# Minibinder design against a Capnocytophaga TIR domain-containing protein

The target is a TIR domain-containing protein from Capnocytophaga.

Target sequence: MKRKVFYSFHFDNDNWRAGQVRNMGVVEGNQPVSGNKWEEVKQSETSIKKWIDDNLKDKSCLIVLIGEKTSERKWVKYEIERAWELGKAVCGIYIDRLENSSGEQSLKGKNPLPSYMPIFETKYRSSKYAYNDIKNNITNLVEKAIQVRKIYR

Starting binder sequence: MDMTAEELAKYLFEKAKEELPGLSSSERRAFNREVGRILSENQEAFEIFMNKYGPEYWEKVYS

This is the structural model for those sequences.
Amino acid sequence: MKRKVFYSFHFDNDNWRAGQVRNMGVVEGNQPVSGNKWEEVKQSETSIKKWIDDNLKDKSCLIVLIGEKTSERKWVKYEIERAWELGKAVCGIYIDRLENSSGEQSLKGKNPLPSYMPIFETKYRSSKYAYNDIKNNITNLVEKAIQVRKIYR
Amino acid sequence: MDMTAEELAKYLFEKAKEELPGLSSSERRAFNREVGRILSENQEAFEIFMNKYGPEYWEKVYS
Repeated sequence: MKRKVFYSFHFDNDNWRAGQVRNMGVVEGNQPVSGNKWEEVKQSETSIKKWIDDNLKDKSCLIVLIGEKTSERKWVKYEIERAWELGKAVCGIYIDRLENSSGEQSLKGKNPLPSYMPIFETKYRSSKYAYNDIKNNITNLVEKAIQVRKIYR
Repeated sequence: MDMTAEELAKYLFEKAKEELPGLSSSERRAFNREVGRILSENQEAFEIFMNKYGPEYWEKVYS
């Protein structure tokens, strides 16, 4: 049975990369892509927090997709902290080696996670090999994150 | 000549099924970049494409 995950990412820069990870089909990542646009929409903070909470409730893990500007997202810190408060596993994946819709890789972004939360960084610079490396490792990353969550109960 | 987002998403996936098997790895990535360019201009088509065709499509691109 696949783990249910919530993907957090910078929509404008990384939606194509996030789509690739979501569609690897290895974990059950069902969160709406548009929900990661909070920095671009004018809604109350209460409404945004409720949406985040509602979408985290049935998930086992938050996966932060770390692109060039992910750590600059206003809501990324809330998502990380709230997932942890709700007892969810949290981990990160560097996605700078995946191509955007224009075929471009990006610069490596800053990791917004606390040091005790696990991350995966592909060893490959090639977008094809990076894609397959992430696909082959995402389940193990999520299970490691679940083990870490249990330690910090 | 105007396609709906659903028609565009389907059209792109059917073209991929037709063309990707005969392409080299680098040619498949070039094909994928053109698909990405087209979908970058139509958010609704992007969402439909990724939700309906994504797993099958990405396996063909990077297989």

Every structure and change in binding described here is computed, not measured.

## Candidate 1: W58F

The binder with W58F is expected to bind about as avidly as the starting design. In the binder's third helix, W58 rests against target W16, Q20 and Y131, and phenylalanine keeps the same neighbors. A smaller aromatic ring appears sufficient here but offers no advantage, so W58 stays.

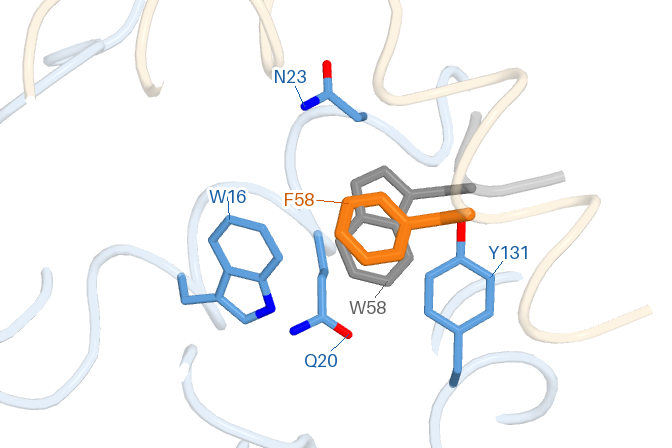
W58F is shown near target W16, Q20 and Y131, with the old side chain gray, the new one orange and target residues blue. Each close-up shows one of several predicted models, with close polar atoms joined by dashes; the text goes by what most predictions agree on, which may be fewer bonds.

## Candidate 2: E47W and N51Q

For E47W with N51Q, the predicted outcome is essentially unchanged affinity. In the third helix, position 47 trades target V33 for P32, while the longer Q51 loses the hydrogen bond that N51 makes to target R22. Binder W58 also gains contact with target N23. These gains and losses may cancel, and neither substitution is kept.

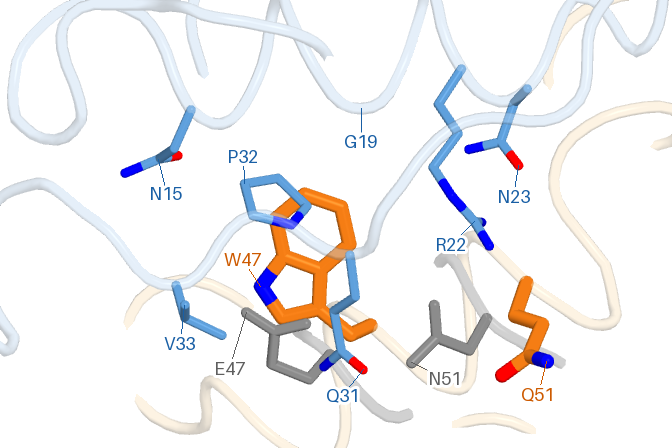
E47W and N51Q are shown with target residues including R22, P32 and V33.

## Candidate 3: Q43Y

Relative to the starting design, Q43Y is predicted to bind about the same. Q43, in the third helix, lies against target F11, and tyrosine reaches both F11 and V33. A ring suits these nonpolar neighbors, yet the extra contact brings no evident benefit. Q43 stays.

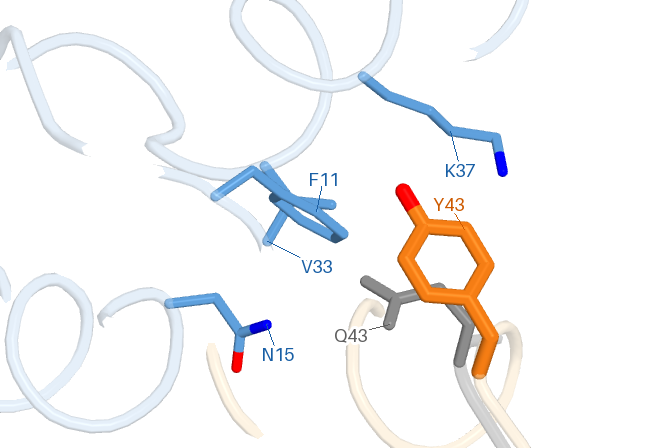
Q43Y is shown with target F11, N15, V33 and K37.

## Candidate 4: V35I

V35I is predicted to give binding equivalent to that of the starting design. V35, in the second helix, only grazes target W16, and isoleucine is slightly larger but similarly nonpolar. The variant's position on the target is uncertain, so whether it reaches further is unknown. It is not adopted.

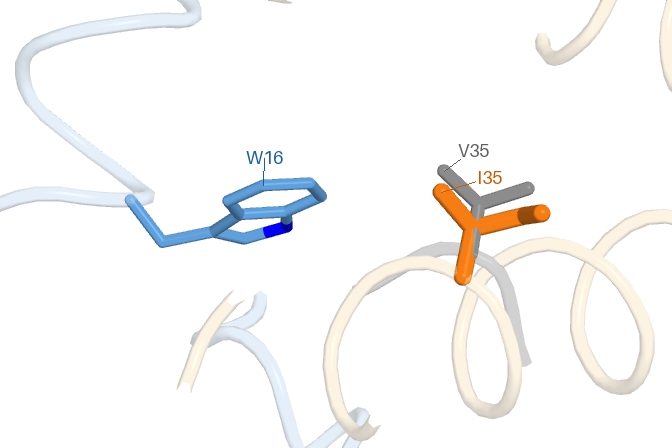
V35I is shown beside target W16.

## Candidate 5: F46L and Y62N

With F46L and Y62N introduced, predicted affinity falls. Binder F46, in the third helix, sits against target N15 and W16, while Y62, in the terminal loop, lies along target S127, K128 and Y131. Both lose their aromatic rings, but the variant has no reliable placement and neither substitution can be singled out. Both are dropped.

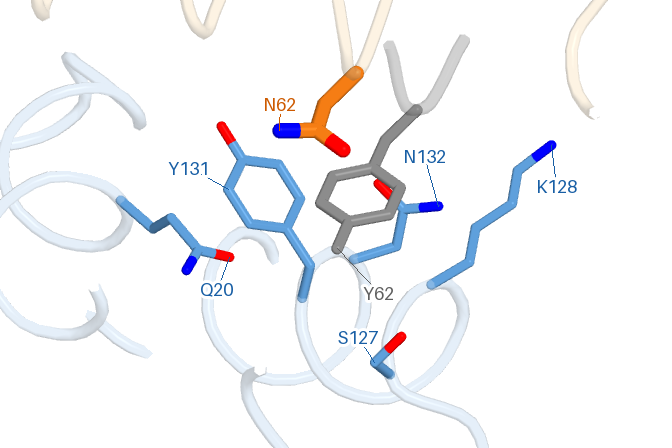
Y62N is shown with target residues including S127, K128 and Y131.

## Candidate 6: G36Q, Q43E, M50N and W58Q

After G36Q, Q43E, M50N and W58Q, the binder is expected to hold the target more loosely than the starting design does. Binder M50 and W58 both cover target W16, and polar amides plausibly cover it less well. The set also adds bulk at G36, near target W16 and S101, and a charge beside target F11. No dependable model of the complex separates these effects, and the set is discarded.

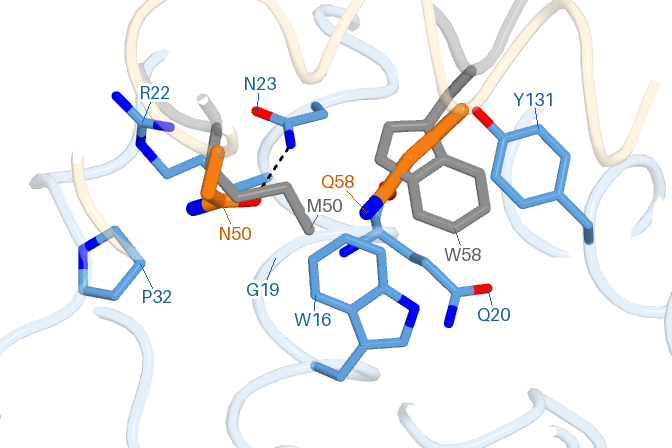
W58Q and M50N are shown with target residues including W16, G19, Q20 and N23.

## Candidate 7: G36K and L39K

The binder with G36K and L39K is expected to bind less avidly than the starting design. Both positions are in the second helix, where L39 contacts target W16 and G36 just brushes it. Long, charged side chains may be hard to accommodate around that ring, although the new arrangement is unresolved. Neither is kept.

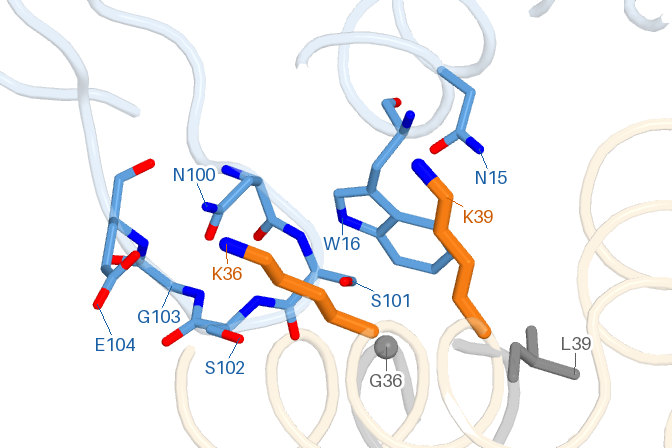
L39K and G36K are shown near target N15, W16 and S101, with the variant overlaid on the earlier design's pose.

## Candidate 8: M50Y

For M50Y, the prediction is a loss of affinity. M50 fits against target W16 and G19 and has a hydrogen bond to target N23 involving the backbone. A flexible methionine can follow the surface over a glycine, where a broad, rigid ring may not fit. That is an inference, since the variant cannot be placed reliably. M50 stays.

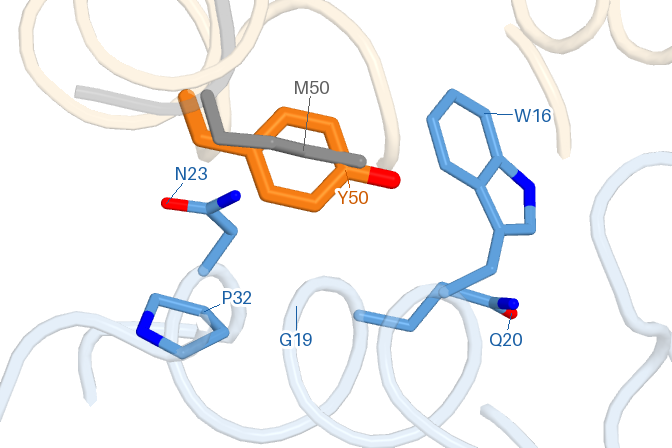
M50Y is shown with target residues including W16, G19 and N23.

## Candidate 9: R29Y, G36Q, G54L and Y62E

Relative to the starting design, the combination of R29Y, G36Q, G54L and Y62E is predicted to bind worse. Binder R29 only skims target S126 and S127, while G36 and G54 lie near target W16 and N23, respectively. Enlarging both glycines could crowd the interface or disturb the helices, and Y62E swaps a contacting ring for a charge. The binding arrangement is too uncertain to identify a cause, and none is kept.

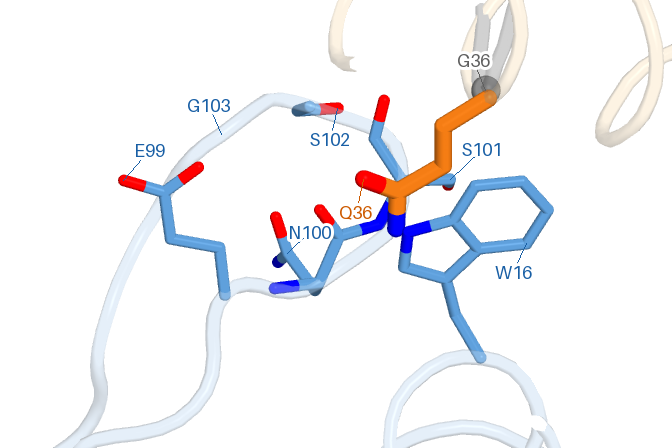
G36Q is shown near target W16, N100 and S101, with the variant overlaid on the earlier design's pose.

## Candidate 10: F46L, M50P, P55N and Y62L

Together, F46L, M50P, P55N and Y62L produce looser predicted binding than the starting design. All four original residues touch the target, with P55 resting on target N23. Proline at 50 removes a side chain from target W16 and could kink the third helix, while F46L takes away a neighboring ring. Without a trustworthy placement these remain possibilities, and the set is dropped.

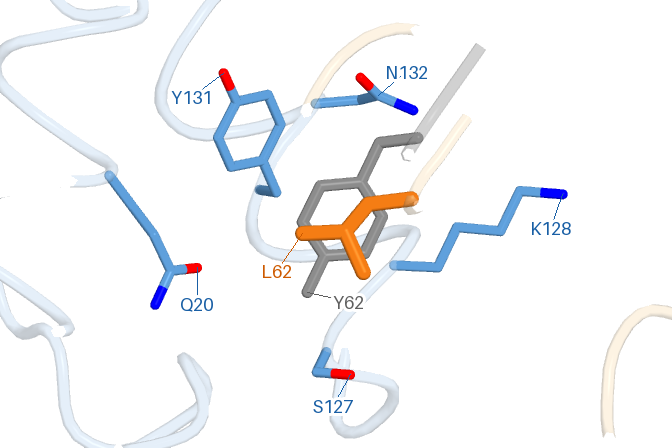
Y62L is shown with target residues including S127, K128 and Y131.

## Candidate 11: N32S, F46Q, W58Y and S63I

With N32S, F46Q, W58Y and S63I introduced, computed affinity drops. Binder N32 and S63 have only marginal contact with target W16 and K128, respectively, and position 58 remains aromatic. Losing the F46 ring beside target N15 and W16 is therefore a reasonable suspect, though it is not isolated and the new contacts are unknown. The starting design remains the best design so far.

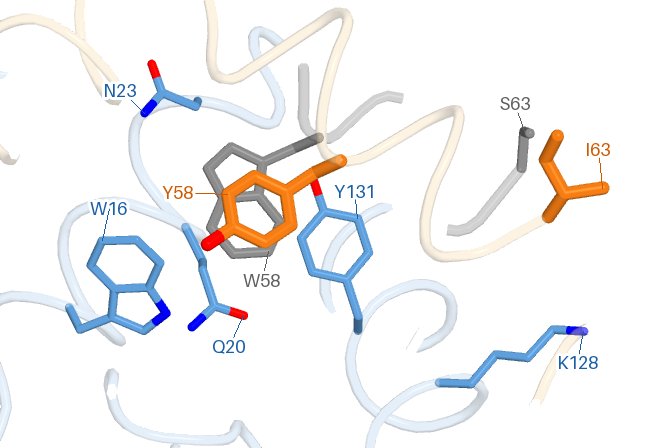
W58Y and S63I are shown with target residues including W16, Q20, K128 and Y131.

## Candidate 12: L39R and Y62D

After L39R and Y62D, the binder is expected to grip the target more loosely than the starting design does. Charged groups replace the leucine against target W16 and the tyrosine along target S127, K128 and Y131. The result echoes candidate 7, which also puts a positive charge at 39, but both involve a second substitution and neither gives a clear placement. The pair is discarded.

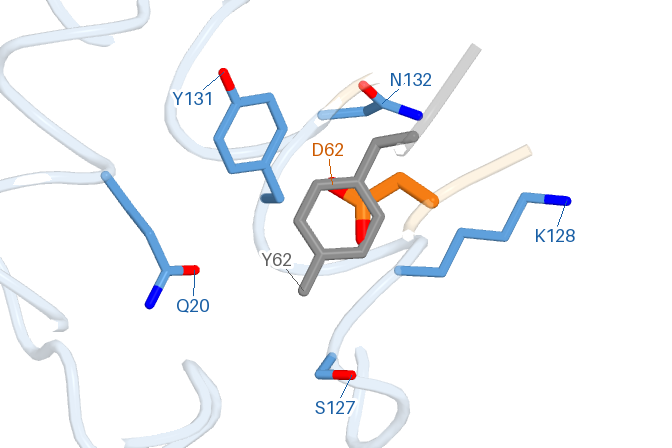
Y62D is shown with target residues including S127, K128 and Y131.

## Candidate 13: F46Y and P55Q

The binder with F46Y and P55Q is expected to bind far more avidly than the starting design. Y46 preserves the ring's contact with target N15 and W16 and adds a hydrogen bond to the N15 backbone. Q55 stays against target N23 and gains a hydrogen bond to it involving the backbone, which fits with proline lacking a backbone NH. Both add polar bonding while retaining contact, so the credit cannot be divided. Both are carried forward.

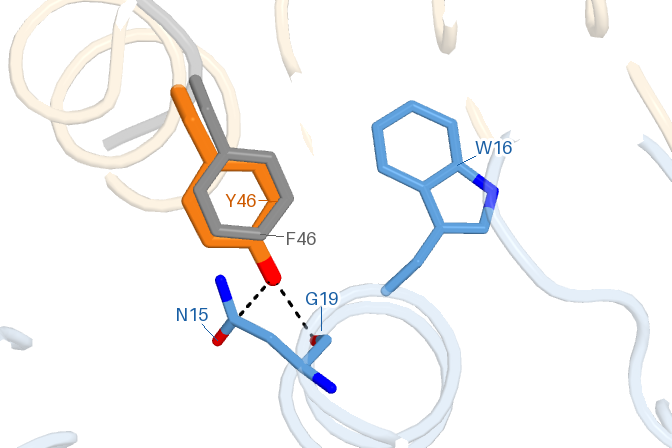
F46Y is shown with target N15, W16 and G19.

## Candidate 14: S25D

For S25D, the predicted outcome is a gain of affinity over the best design so far. S25, in the second helix, has no consistent contact with the target, whereas aspartate forms a salt bridge with target K128. Pairing opposite charges at a previously unused position likely explains the gain. S25D is carried forward.

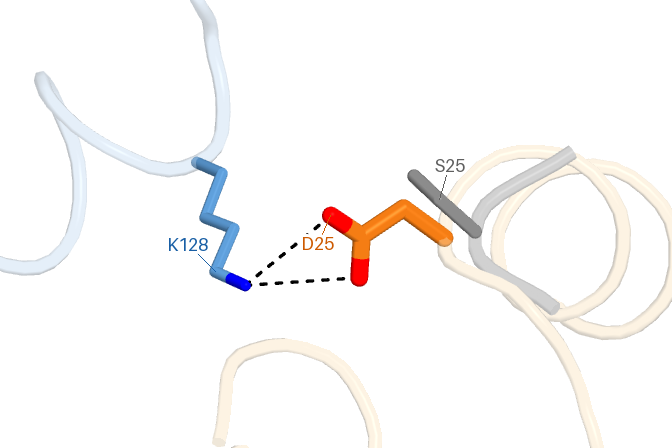
S25D is shown with target K128.

## Candidate 15: L39F and E59D

Relative to the best design so far, L39F with E59D is predicted to bind much worse. F39 still meets target W16, and D59, in the third helix, keeps the salt bridge to target K135 while adding a hydrogen bond to target Y131.

The losses are elsewhere: binder D25 loses its salt bridge to target K128, R33 its contact with target G103, and Q55 its hydrogen bond to target N23. A bulkier ring or a shorter acid may change how the binder sits. Neither is kept.

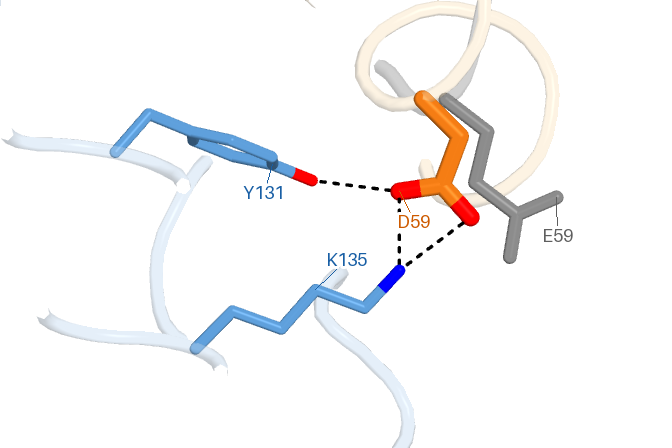
E59D is shown with target Y131 and K135.

## Candidate 16: R33K, Q43E, Y57F and Y62L

Compared with the best design so far, R33K, Q43E, Y57F and Y62L together produce tighter predicted binding. The binder shifts on the target. K33 exchanges contact with target S102 and G103 for a hydrogen bond between its backbone and that of target S101. E43 rests more fully on target F11, and F57 meets target W16, where Y57 has no lasting target contact. L62 gives up the tyrosine's contacts, including a hydrogen bond to target N132.

Binder N32 and V35 now lie against target W16 as L39 and Y46 withdraw from it. Binder S40 gains a hydrogen bond to target N15, and the D25 salt bridge disappears. The gain may reflect this rearrangement as a whole, and all four substitutions are carried forward. Q43E and Y62L also appear in earlier, weaker-ranked sets, so a poor combination need not condemn each member.

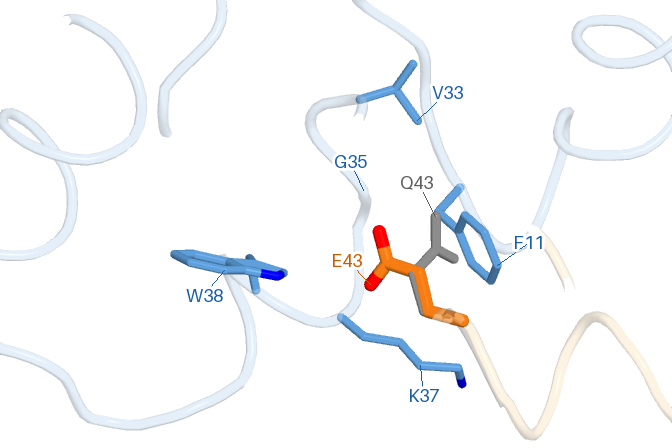
Q43E is shown near target F11, V33 and K37, with the old binder overlaid on the new pose.

## Candidate 17: G54P

With G54P introduced, predicted affinity falls sharply from the best design so far. G54 lightly touches target N23, and proline makes no sustained contact. Binder M50 loses contact with target R22, N51 with target N30, and Q55 its hydrogen bond to target N23, although E43 gains contact with target K37. Proline probably distorts this stretch of the third helix, displacing its neighbors. G54 stays.

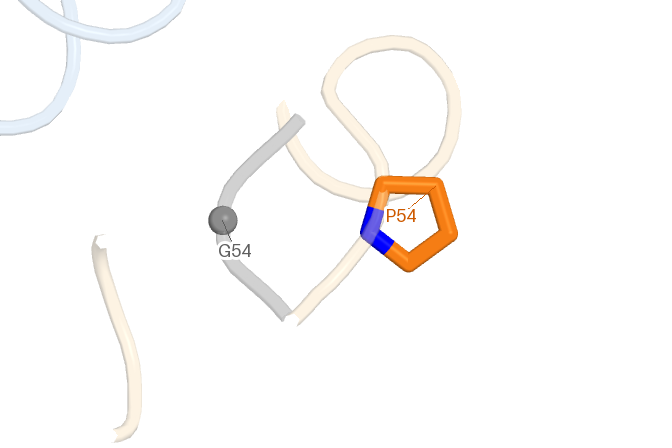
G54P is shown with the old binder overlaid on the new pose and no target residue close enough to draw.

## Candidate 18: G36R, L39F, E47N and E59I

After G36R, L39F, E47N and E59I, the binder is expected to hold the target far more loosely than the best design so far does. R36 reaches target W16 and S101 and hydrogen bonds to the target D12 backbone. F39 also meets W16, while binder N32 and E43 gain contact with target S101 and V33, respectively.

However, E47N reduces a salt bridge with target R22 to a hydrogen bond, and E59I removes the one with target K135. Binder K33 and M50 also lose their hydrogen bonds to target S101 and N23, respectively. These polar losses plausibly outweigh the added contact, and the set is discarded.

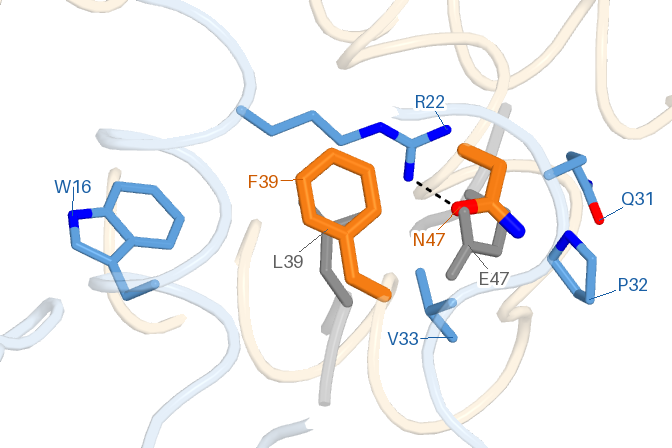
E47N and L39F are shown with target residues including W16, R22 and V33.

## The resulting design

Candidate 16 is the best overall, carrying S25D, R33K, Q43E, F46Y, P55Q, Y57F and Y62L. It is predicted to bind far better than the starting design, and its interface is modelled with confidence.

Final binder sequence: MDMTAEELAKYLFEKAKEELPGLSDSERRAFNKEVGRILSENEEAYEIFMNKYGQEFWEKVLS

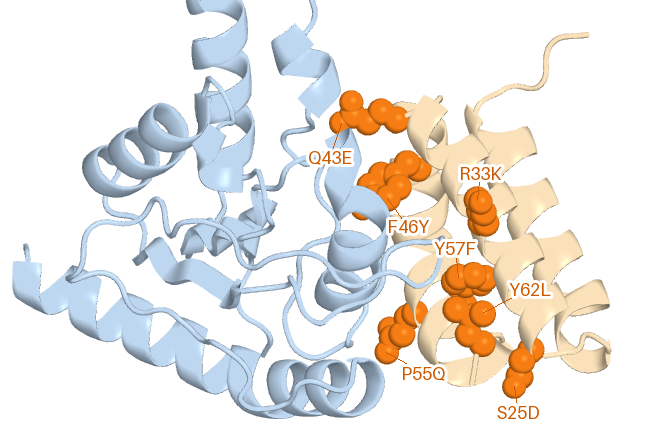
The final complex shows the target in pale blue and the binder in pale orange, with side chains that differ from the start as orange spheres.

## What the predictions favor against this target

The predictions favor close coverage of target W16, supplied by binder N32, V35, F57 and W58. Position 58 suits an aromatic ring, with phenylalanine comparable to tryptophan in the starting design. At 46 they favor tyrosine, which meets target F9, F11 and N15 and hydrogen bonds to the N15 backbone. At 50 they favor flexible methionine over tyrosine, lying across target G19 and R22.

Polar contacts surround this center. The preferred design has acids at 47 and 59 opposite target R22 and K135, and N51 also bonds to R22. Binder M50 and Q55 hydrogen bond to target N23, S40 to target N15, and K33 to the target S101 backbone. Position 43 tolerates varied side chains beside target F11. An acid at 25 helps in the earlier pose, though its salt bridge is absent from the final one, and Y62 is dispensable in the final combination.

The clearest substitutions to avoid are M50Y and G54P, each predicted to weaken binding alone. Combinations that remove the ring at 46, enlarge G36, put a positive charge or phenylalanine at 39, or alter E59 also fare poorly, though individual responsibility is unresolved. Overall, the predictions favor added contacts that leave the third helix and its bonds to target R22 and N23 intact.